A methionine at the end of a helix, just ahead of two acidic loop residues, marks this site on a HEPN domain-containing protein from unclassified Candidatus Micrarchaeota.

The target reads: MTFEDCESKGLIRKSENAKDRVKQSLALGSKFLKSAQKNFQMDENEICEIIAYNALFHYARALLFNKGYIERSHSCLFIALKRLYPQLGEAINEADRIRVERHNLQYDGFASDAKSALYVLEFVRKFGKTSEELLGRQK

The starting minibinder, 84 residues long, reads: VSEDEEANEGVTPEDIEELIKEIERLIREIEKYGTGKDELRYARRVLRRVKRTLKKGRKVNYKKLKVLLEGVKLLLETALLDAQ

Computed backbone of the complex, before any changes:
Amino acid sequence: MTFEDCESKGLIRKSENAKDRVKQSLALGSKFLKSAQKNFQMDENEICEIIAYNALFHYARALLFNKGYIERSHSCLFIALKRLYPQLGEAINEADRIRVERHNLQYDGFASDAKSALYVLEFVRKFGKTSEELLGRQK
Amino acid sequence: VSEDEEANEGVTPEDIEELIKEIERLIREIEKYGTGKDELRYARRVLRRVKRTLKKGRKVNYKKLKVLLEGVKLLLETALLDAQ
């Protein structure tokens, strides 16, 4: 599936108001990240991973919104980001892999351990920092 | 420091009950759309665990329950936004 396929299916579309959502999406990403960290500290690895992915999603949305697009699909979000931010390609590929892993864990009755939760948490922290620096915490 | 410690130690059973009620309200709102099934299933599993923990009646870590439930609330708030 390509970016053009995502657009033709309405799963990614241009929106004049998308850029207005950048700041709040960054803030929501930070809020989820803090919650994930707190849950990790309480030895809640499963919810830590689930909440950390939600932080990742909102940071990723902020990057998309900055380019004037909105998403209706998580997979199309990362397809679009690979095109729109080629300089972040490796981080975006890993973010998409984490998306797929989260889905599998949620449906397959997974057991998350501290090592997996910490990995996702630290990846999302770095992804969030990169997103915030790139977008300059505008406004 | 002392204020942070008091906030963490000041979590009451009533605070937990209020969070549970907020989450149950969010679940009912999301159910109207027929979406967010994974989030709803997870939230209900967590609520069942929390209610069981409260019934034990001894050495309940209310701070841990608050942190857990606040995470579920954020998850459901996102699911509701996506449904709308």

None of these binders has been made or tested; their structures and binding effects are computed. Each candidate carries a few swaps in the binder and is compared with the baseline, the best design so far. Swaps carry forward only when a candidate becomes the baseline.

What happens with valine in place of Glu39 and aspartate in place of Arg49? In helix 3, Glu39 grazes target Gln106 and Arg49 forms a salt bridge with target Glu44. Predicted binding is essentially unchanged. Neither new residue keeps a steady contact, and binder Lys64 loses its hydrogen bond to the target's Met42 backbone. The Arg49 salt bridge appears dispensable.

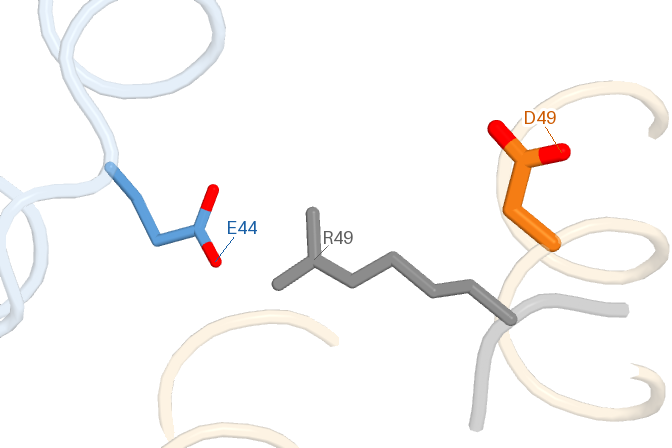
Aspartate in place of Arg49 near target Glu44, with the old side chain gray, the new one orange and the target blue. Each close-up shows one of several predicted models, with close polar atoms joined by dashes; a bond that most other predictions lack is treated as absent in the text.

How about lysine in place of both Asp38 and Arg41, with methionine in place of Leu74? Asp38 hydrogen-bonds to and rests on target Tyr107, Arg41 skims target Gln106 and Tyr107, and Leu74, in helix 4, lies against target Lys31 and Phe32. The modelled interface deteriorates. Yet binder Lys38 hydrogen-bonds to target His103, Lys41 bonds to the target's Tyr107 backbone, and Met74 adds target Ser35. These contacts do not explain the decline, though a positive charge near target Arg102 may contribute.

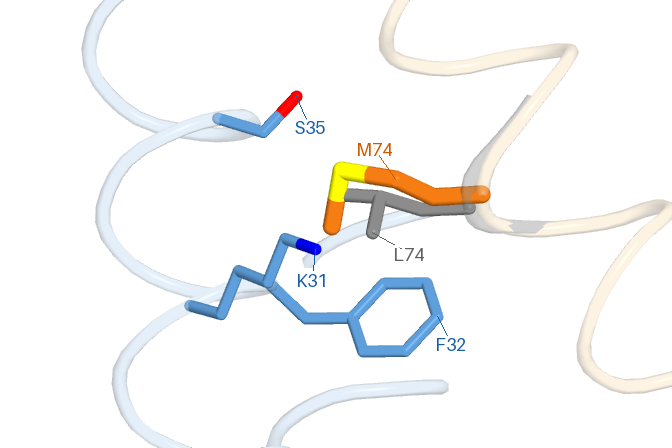
Methionine in place of Leu74, with target Lys31, Phe32 and Ser35.

What comes of threonine in place of Arg41, phenylalanine in place of Lys64 and tyrosine in place of Val67? Arg41 is peripheral, while helix 4's Lys64 bonds to the target's Met42 backbone and pairs with its Glu44. Val67 nestles among target Lys38, Asn39 and Met42. Predicted binding is far weaker, and no reliable pose emerges. Phenylalanine cannot make lysine's polar contacts, and tyrosine may be too large for valine's niche.

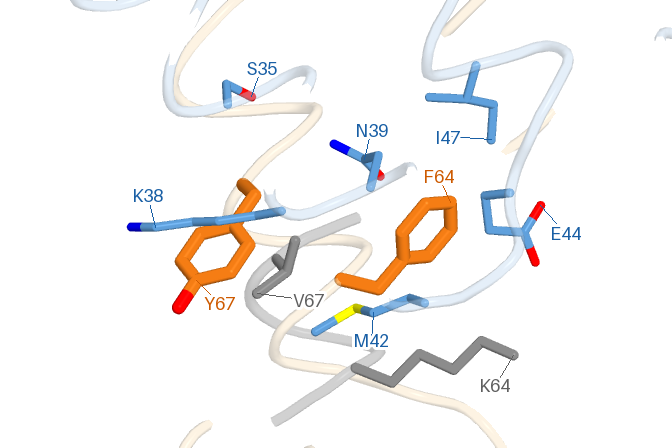
Tyrosine in place of Val67 and phenylalanine in place of Lys64, near target Asn39, Met42 and Glu44.

What follows from lysine in place of Tyr42, glutamate in place of Lys63 and glycine in place of Leu75? Tyr42 covers target Glu46, Ile47 and Ile50, Lys63 leans on target Met42, and Leu75 brushes target Phe32, Ile51 and Asn54. This is predicted to impair binding severely, leaving the binder's placement uncertain. A charge against the isoleucines could be costly, as could a helix-loosening glycine.

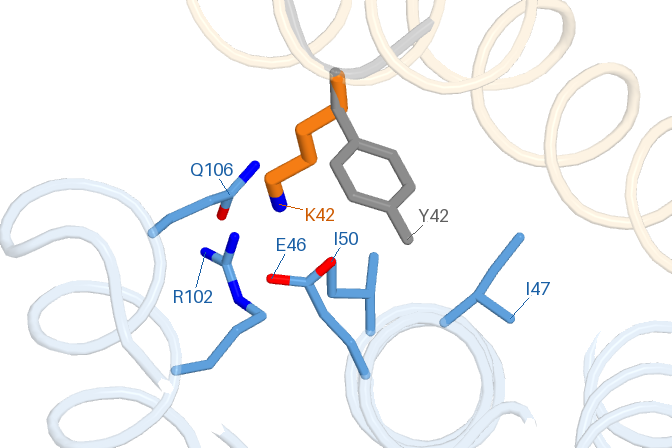
Lysine in place of Tyr42, laid onto the baseline's pose near target Glu46, Ile47 and Ile50.

How does the binder fare with valine in place of Asp38, lysine in place of Arg49 and isoleucine in place of Leu74? The old residues meet target Tyr107, Glu44, and Lys31 with Phe32, respectively. Predicted binding is sharply reduced. Val38 touches target Gln106 and Tyr107 without a hydrogen bond, Lys49 finds no steady partner, and Ile74 keeps leucine's neighbors. These changes hardly explain so large a drop; valine and isoleucine, which branch near the backbone, may suit these helices poorly.

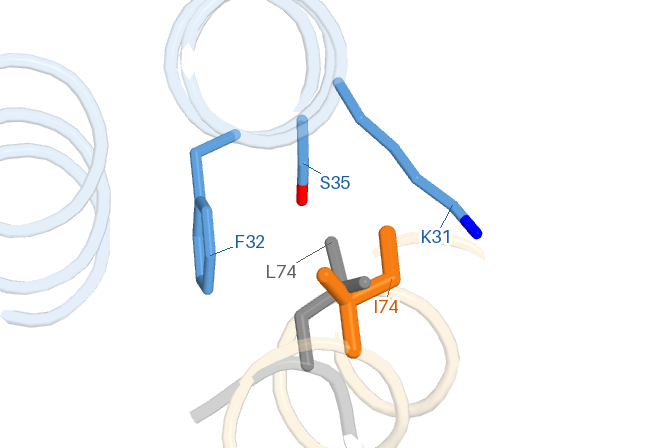
Isoleucine in place of Leu74, with target Lys31, Phe32 and Ser35.

What about alanine in place of Gly36 and glutamate in place of Asp38? Gly36 sits in a loop without steady target contact, and Asp38 bonds to target Tyr107. The modelled interface improves, and this candidate becomes the baseline. Glu38 keeps the Tyr107 contacts and gains a salt bridge with target Arg102, plausibly through its longer reach. Ala36 stays clear of the target but may steady the loop, so the credit cannot be assigned.

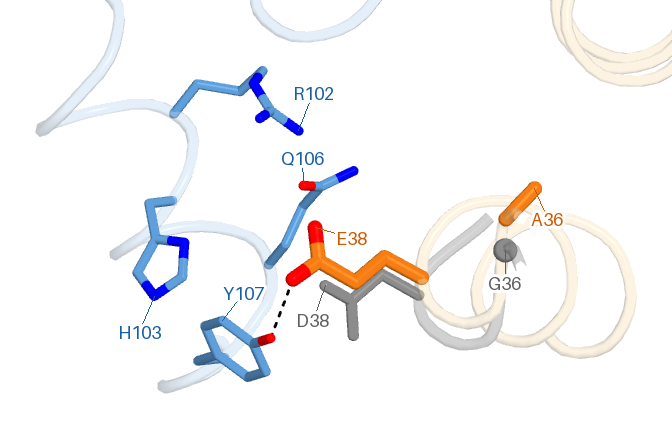
Glutamate in place of Asp38 and alanine in place of Gly36, near target Arg102 and Tyr107.

What is the effect of asparagine in place of Arg49, histidine in place of Leu68 and phenylalanine in place of Val72? Arg49 pairs with target Glu44; in helix 4, Leu68 presses on target Ile47 and Val72 just reaches it. These swaps are predicted to weaken binding greatly. Asn49 loses the salt bridge, His68 and Phe72 both meet Ile47, and binder Arg41 and Leu75 gain contacts. Since losing that bridge was tolerated earlier, polarity or crowding at Ile47 seems likelier to blame.

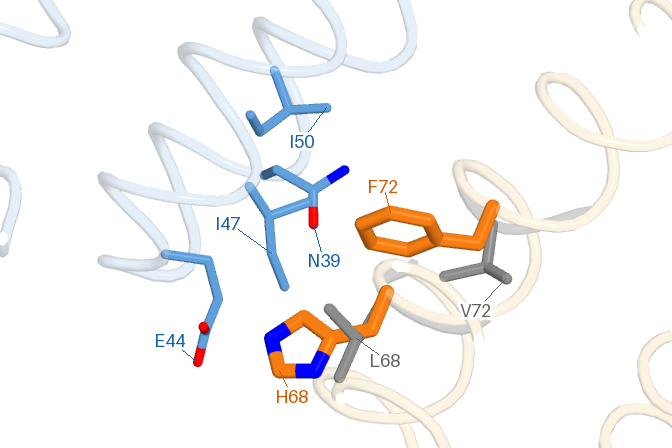
Histidine in place of Leu68 and phenylalanine in place of Val72, around target Ile47.

And leucine in place of Val67, with methionine in place of Leu74? Val67 fits against target Lys38, Asn39 and Met42, and Leu74 against target Lys31 and Phe32. Predicted binding is weaker. Leu67 keeps a backbone hydrogen bond to Asn39 but no longer packs against it, and Met74 again reaches target Ser35. Both methionine candidates decline, hinting that its flexible chain fits less well, though it is never tried alone.

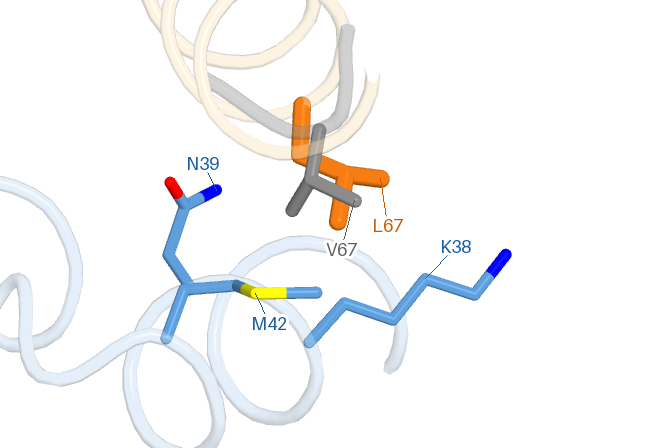
Leucine in place of Val67, with target Lys38, Asn39 and Met42.

What results from lysine in place of Gly71, valine in place of Thr78 and phenylalanine in place of Asp82? Along helix 4, Gly71 lies near target Ser35 and Ile51, Thr78 touches target Phe32, and Asp82 pairs with target Arg61. The modelled interface deteriorates badly, with no dependable pose. Lysine may not fit where glycine sat, and phenylalanine cannot form the salt bridge.

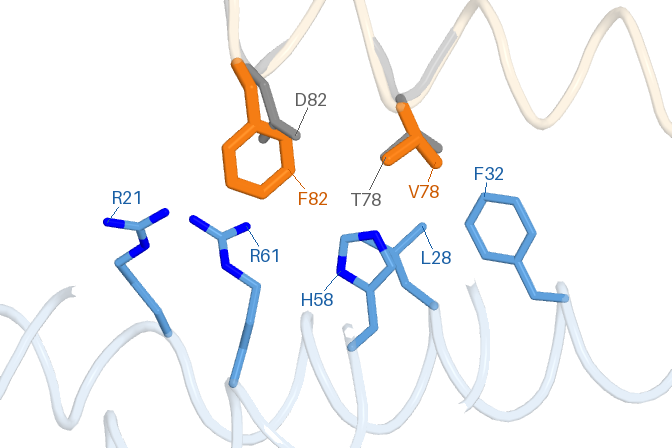
Phenylalanine in place of Asp82 and valine in place of Thr78, laid onto the baseline's pose near target Phe32 and Arg61.

How do tryptophan in place of both Arg41 and Leu74, and isoleucine in place of Lys64, play out? Arg41 skims target Tyr107, Lys64 holds target Met42 and Glu44, and Leu74 rests on target Lys31 and Phe32. Predicted binding is much weaker, and the binder's position is unresolved. Isoleucine gives up lysine's polar contacts, and the tryptophans may be too bulky.

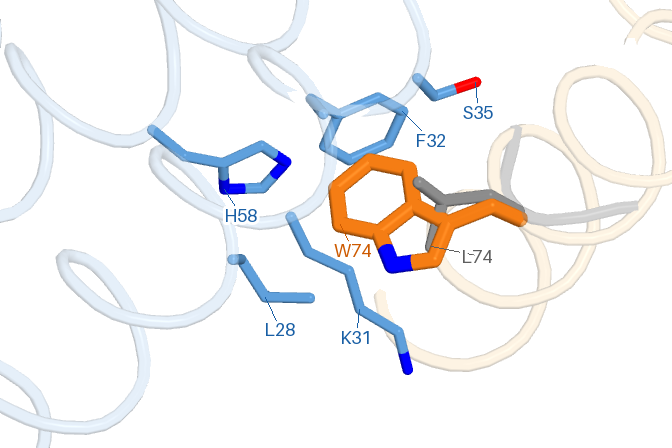
Tryptophan in place of Leu74, laid onto the baseline's pose near target Lys31 and Phe32.

What do proline in place of Lys64 and valine in place of Leu75 bring? Lys64 bonds to target Met42 and Glu44, while Leu75 only grazes the target. The pair is predicted to impair binding heavily. Pro64 still touches Met42 but makes neither hydrogen bond nor salt bridge, Val75 meets target Phe32, and binder Tyr42 leaves target Glu46. The missing polar contacts probably matter, and proline may distort the helix.

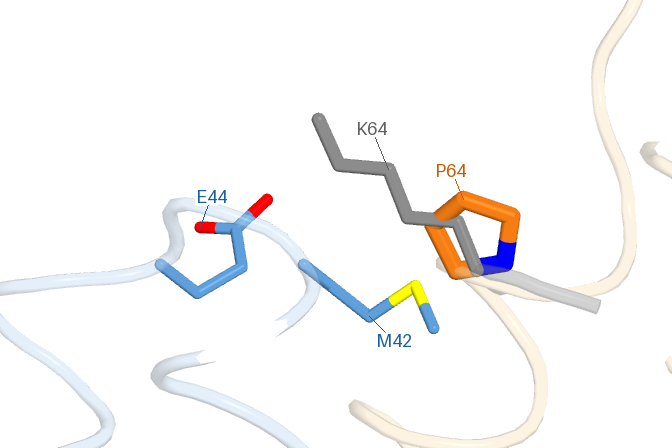
Proline in place of Lys64, with target Met42 and Glu44.

What happens given arginine in place of Lys64, alanine in place of Gly71 and valine in place of Thr78? Lys64 engages target Met42 and Glu44, Gly71 scarcely reaches target Ser35 and Ile51, and Thr78 touches target Phe32. Together they are predicted to strengthen binding, giving a new baseline. Arg64 preserves lysine's contacts, Ala71 settles against target Ile47 and Ile51, and Val78 adds target Leu28, although binder Tyr42 leaves target Glu46. Fuller nonpolar packing is a plausible cause. Valine at 78 also appeared in the candidate with Lys71 and Phe82, so those swaps likely drove that decline.

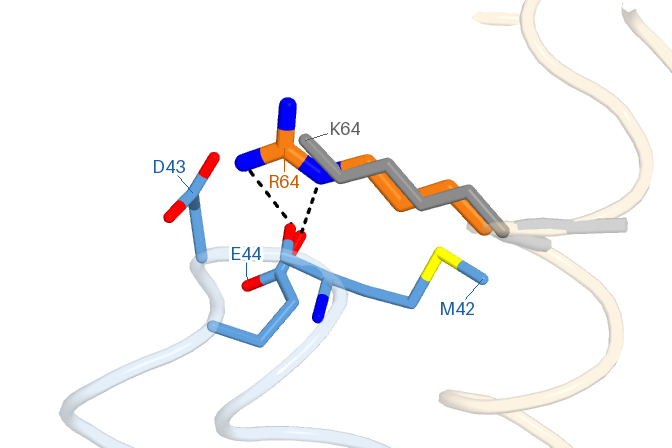
Arginine in place of Lys64, with target Met42, Asp43 and Glu44.

How about lysine in place of Glu18, phenylalanine in place of Tyr42 and leucine in place of Lys63? Glu18, in helix 2, has no steady target contact; Tyr42 covers target Ile47 and Ile50, and Lys63 leans on target Met42. Predicted binding stays about level. The new residues mirror the old contacts, though binder Leu68 and Ala71 slip off Ile47. The tyrosine hydroxyl and the charge at 63 seem unnecessary.

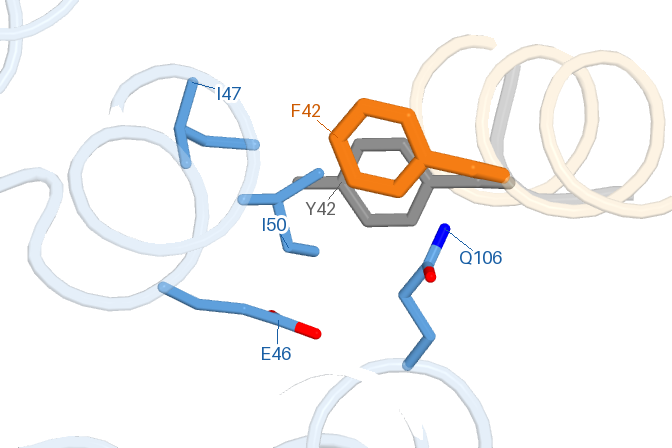
Phenylalanine in place of Tyr42, with target Ile47 and Ile50.

What comes of leucine in place of Glu38 and lysine in place of Arg41? Glu38 pairs with target Arg102, and Arg41 brushes target Tyr107. The modelled interface holds roughly steady. Leu38 lies against target Gln106 and Tyr107, while Lys41 remains peripheral. Packing may offset the lost salt bridge, which suggests that valine's earlier poor showing was not simply for lack of charge.

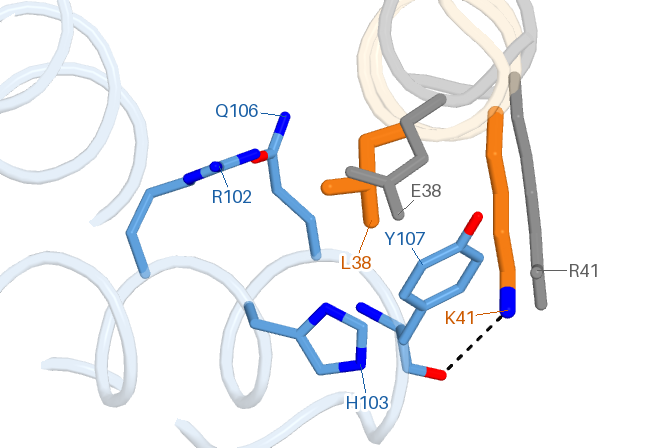
Leucine in place of Glu38 and lysine in place of Arg41, near target Arg102, Gln106 and Tyr107.

And alanine in place of Glu9, with glutamate in place of Asp82? Glu9 is a loop residue with no steady target contact, and Asp82 pairs with target Arg61. Predicted binding is practically unchanged. Ala9 makes no steady contact either, and Glu82 keeps the salt bridge, so either acid apparently serves.

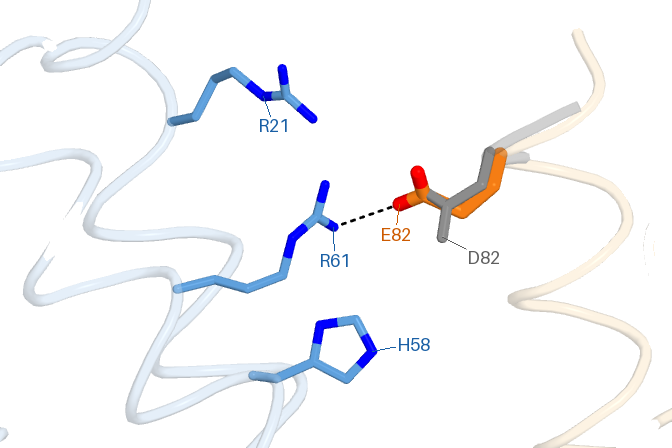
Glutamate in place of Asp82, with target Arg21, His58 and Arg61.

What follows from tyrosine in place of Arg49, phenylalanine in place of Leu74 and leucine in place of Val78? Arg49 pairs with target Glu44, Leu74 meets target Lys31 and Phe32, and Val78 meets target Leu28 and Phe32. Predicted binding falls steeply, and no trustworthy pose is found. Enlarging two residues a helical turn apart may overcrowd Phe32.

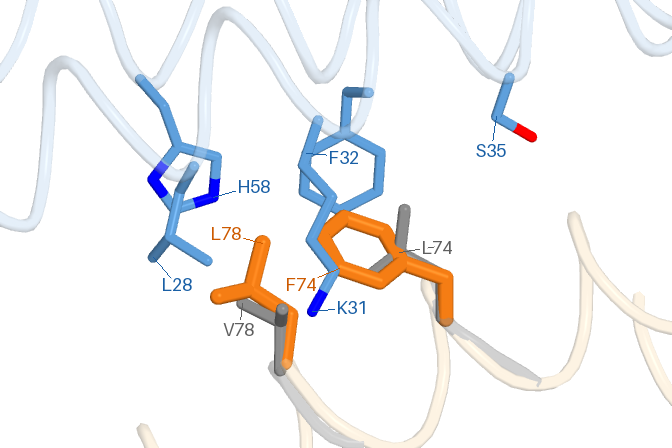
Phenylalanine in place of Leu74 and leucine in place of Val78, laid onto the baseline's pose near target Leu28 and Phe32.

The best design overall carries Ala36, Glu38, Arg64, Ala71 and Val78. It is predicted to bind more strongly than the start, with a confidently modelled interface.

Its sequence reads: VSEDEEANEGVTPEDIEELIKEIERLIREIEKYGTAKEELRYARRVLRRVKRTLKKGRKVNYKRLKVLLEAVKLLLEVALLDAQ

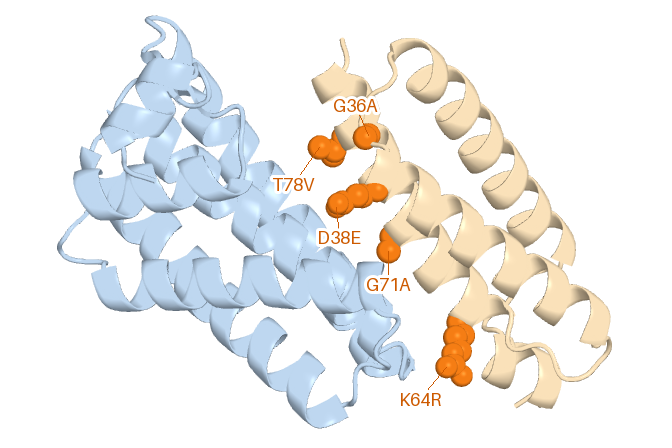
The final complex, with the target pale blue, the binder pale orange and the side chains that differ from the start as orange spheres.

What does this target want from a binder? With the caution that swaps always came in groups, the predictions favor a closely fitted helix 4. Binder position 64 suits arginine or lysine, reaching the target's Met42 backbone and Glu44. Modest nonpolar side chains follow: Val67 by target Met42, Leu68 and Ala71 on target Ile47, and Leu74 and Val78 on target Phe32. An acid at 82 meets target Arg61.

On helix 3, the predictions favor an aromatic ring at 42 over target Ile47 and Ile50, and glutamate at 38 facing target Arg102, with leucine a comparable alternative. Binder Arg45 pairs with target Glu46 but was never varied, while the Arg49 salt bridge looks optional. They disfavor removing the positive charge at 64, putting lysine at 42 or 71, replacing Leu74, and adding bulk at 67, 72 or 78.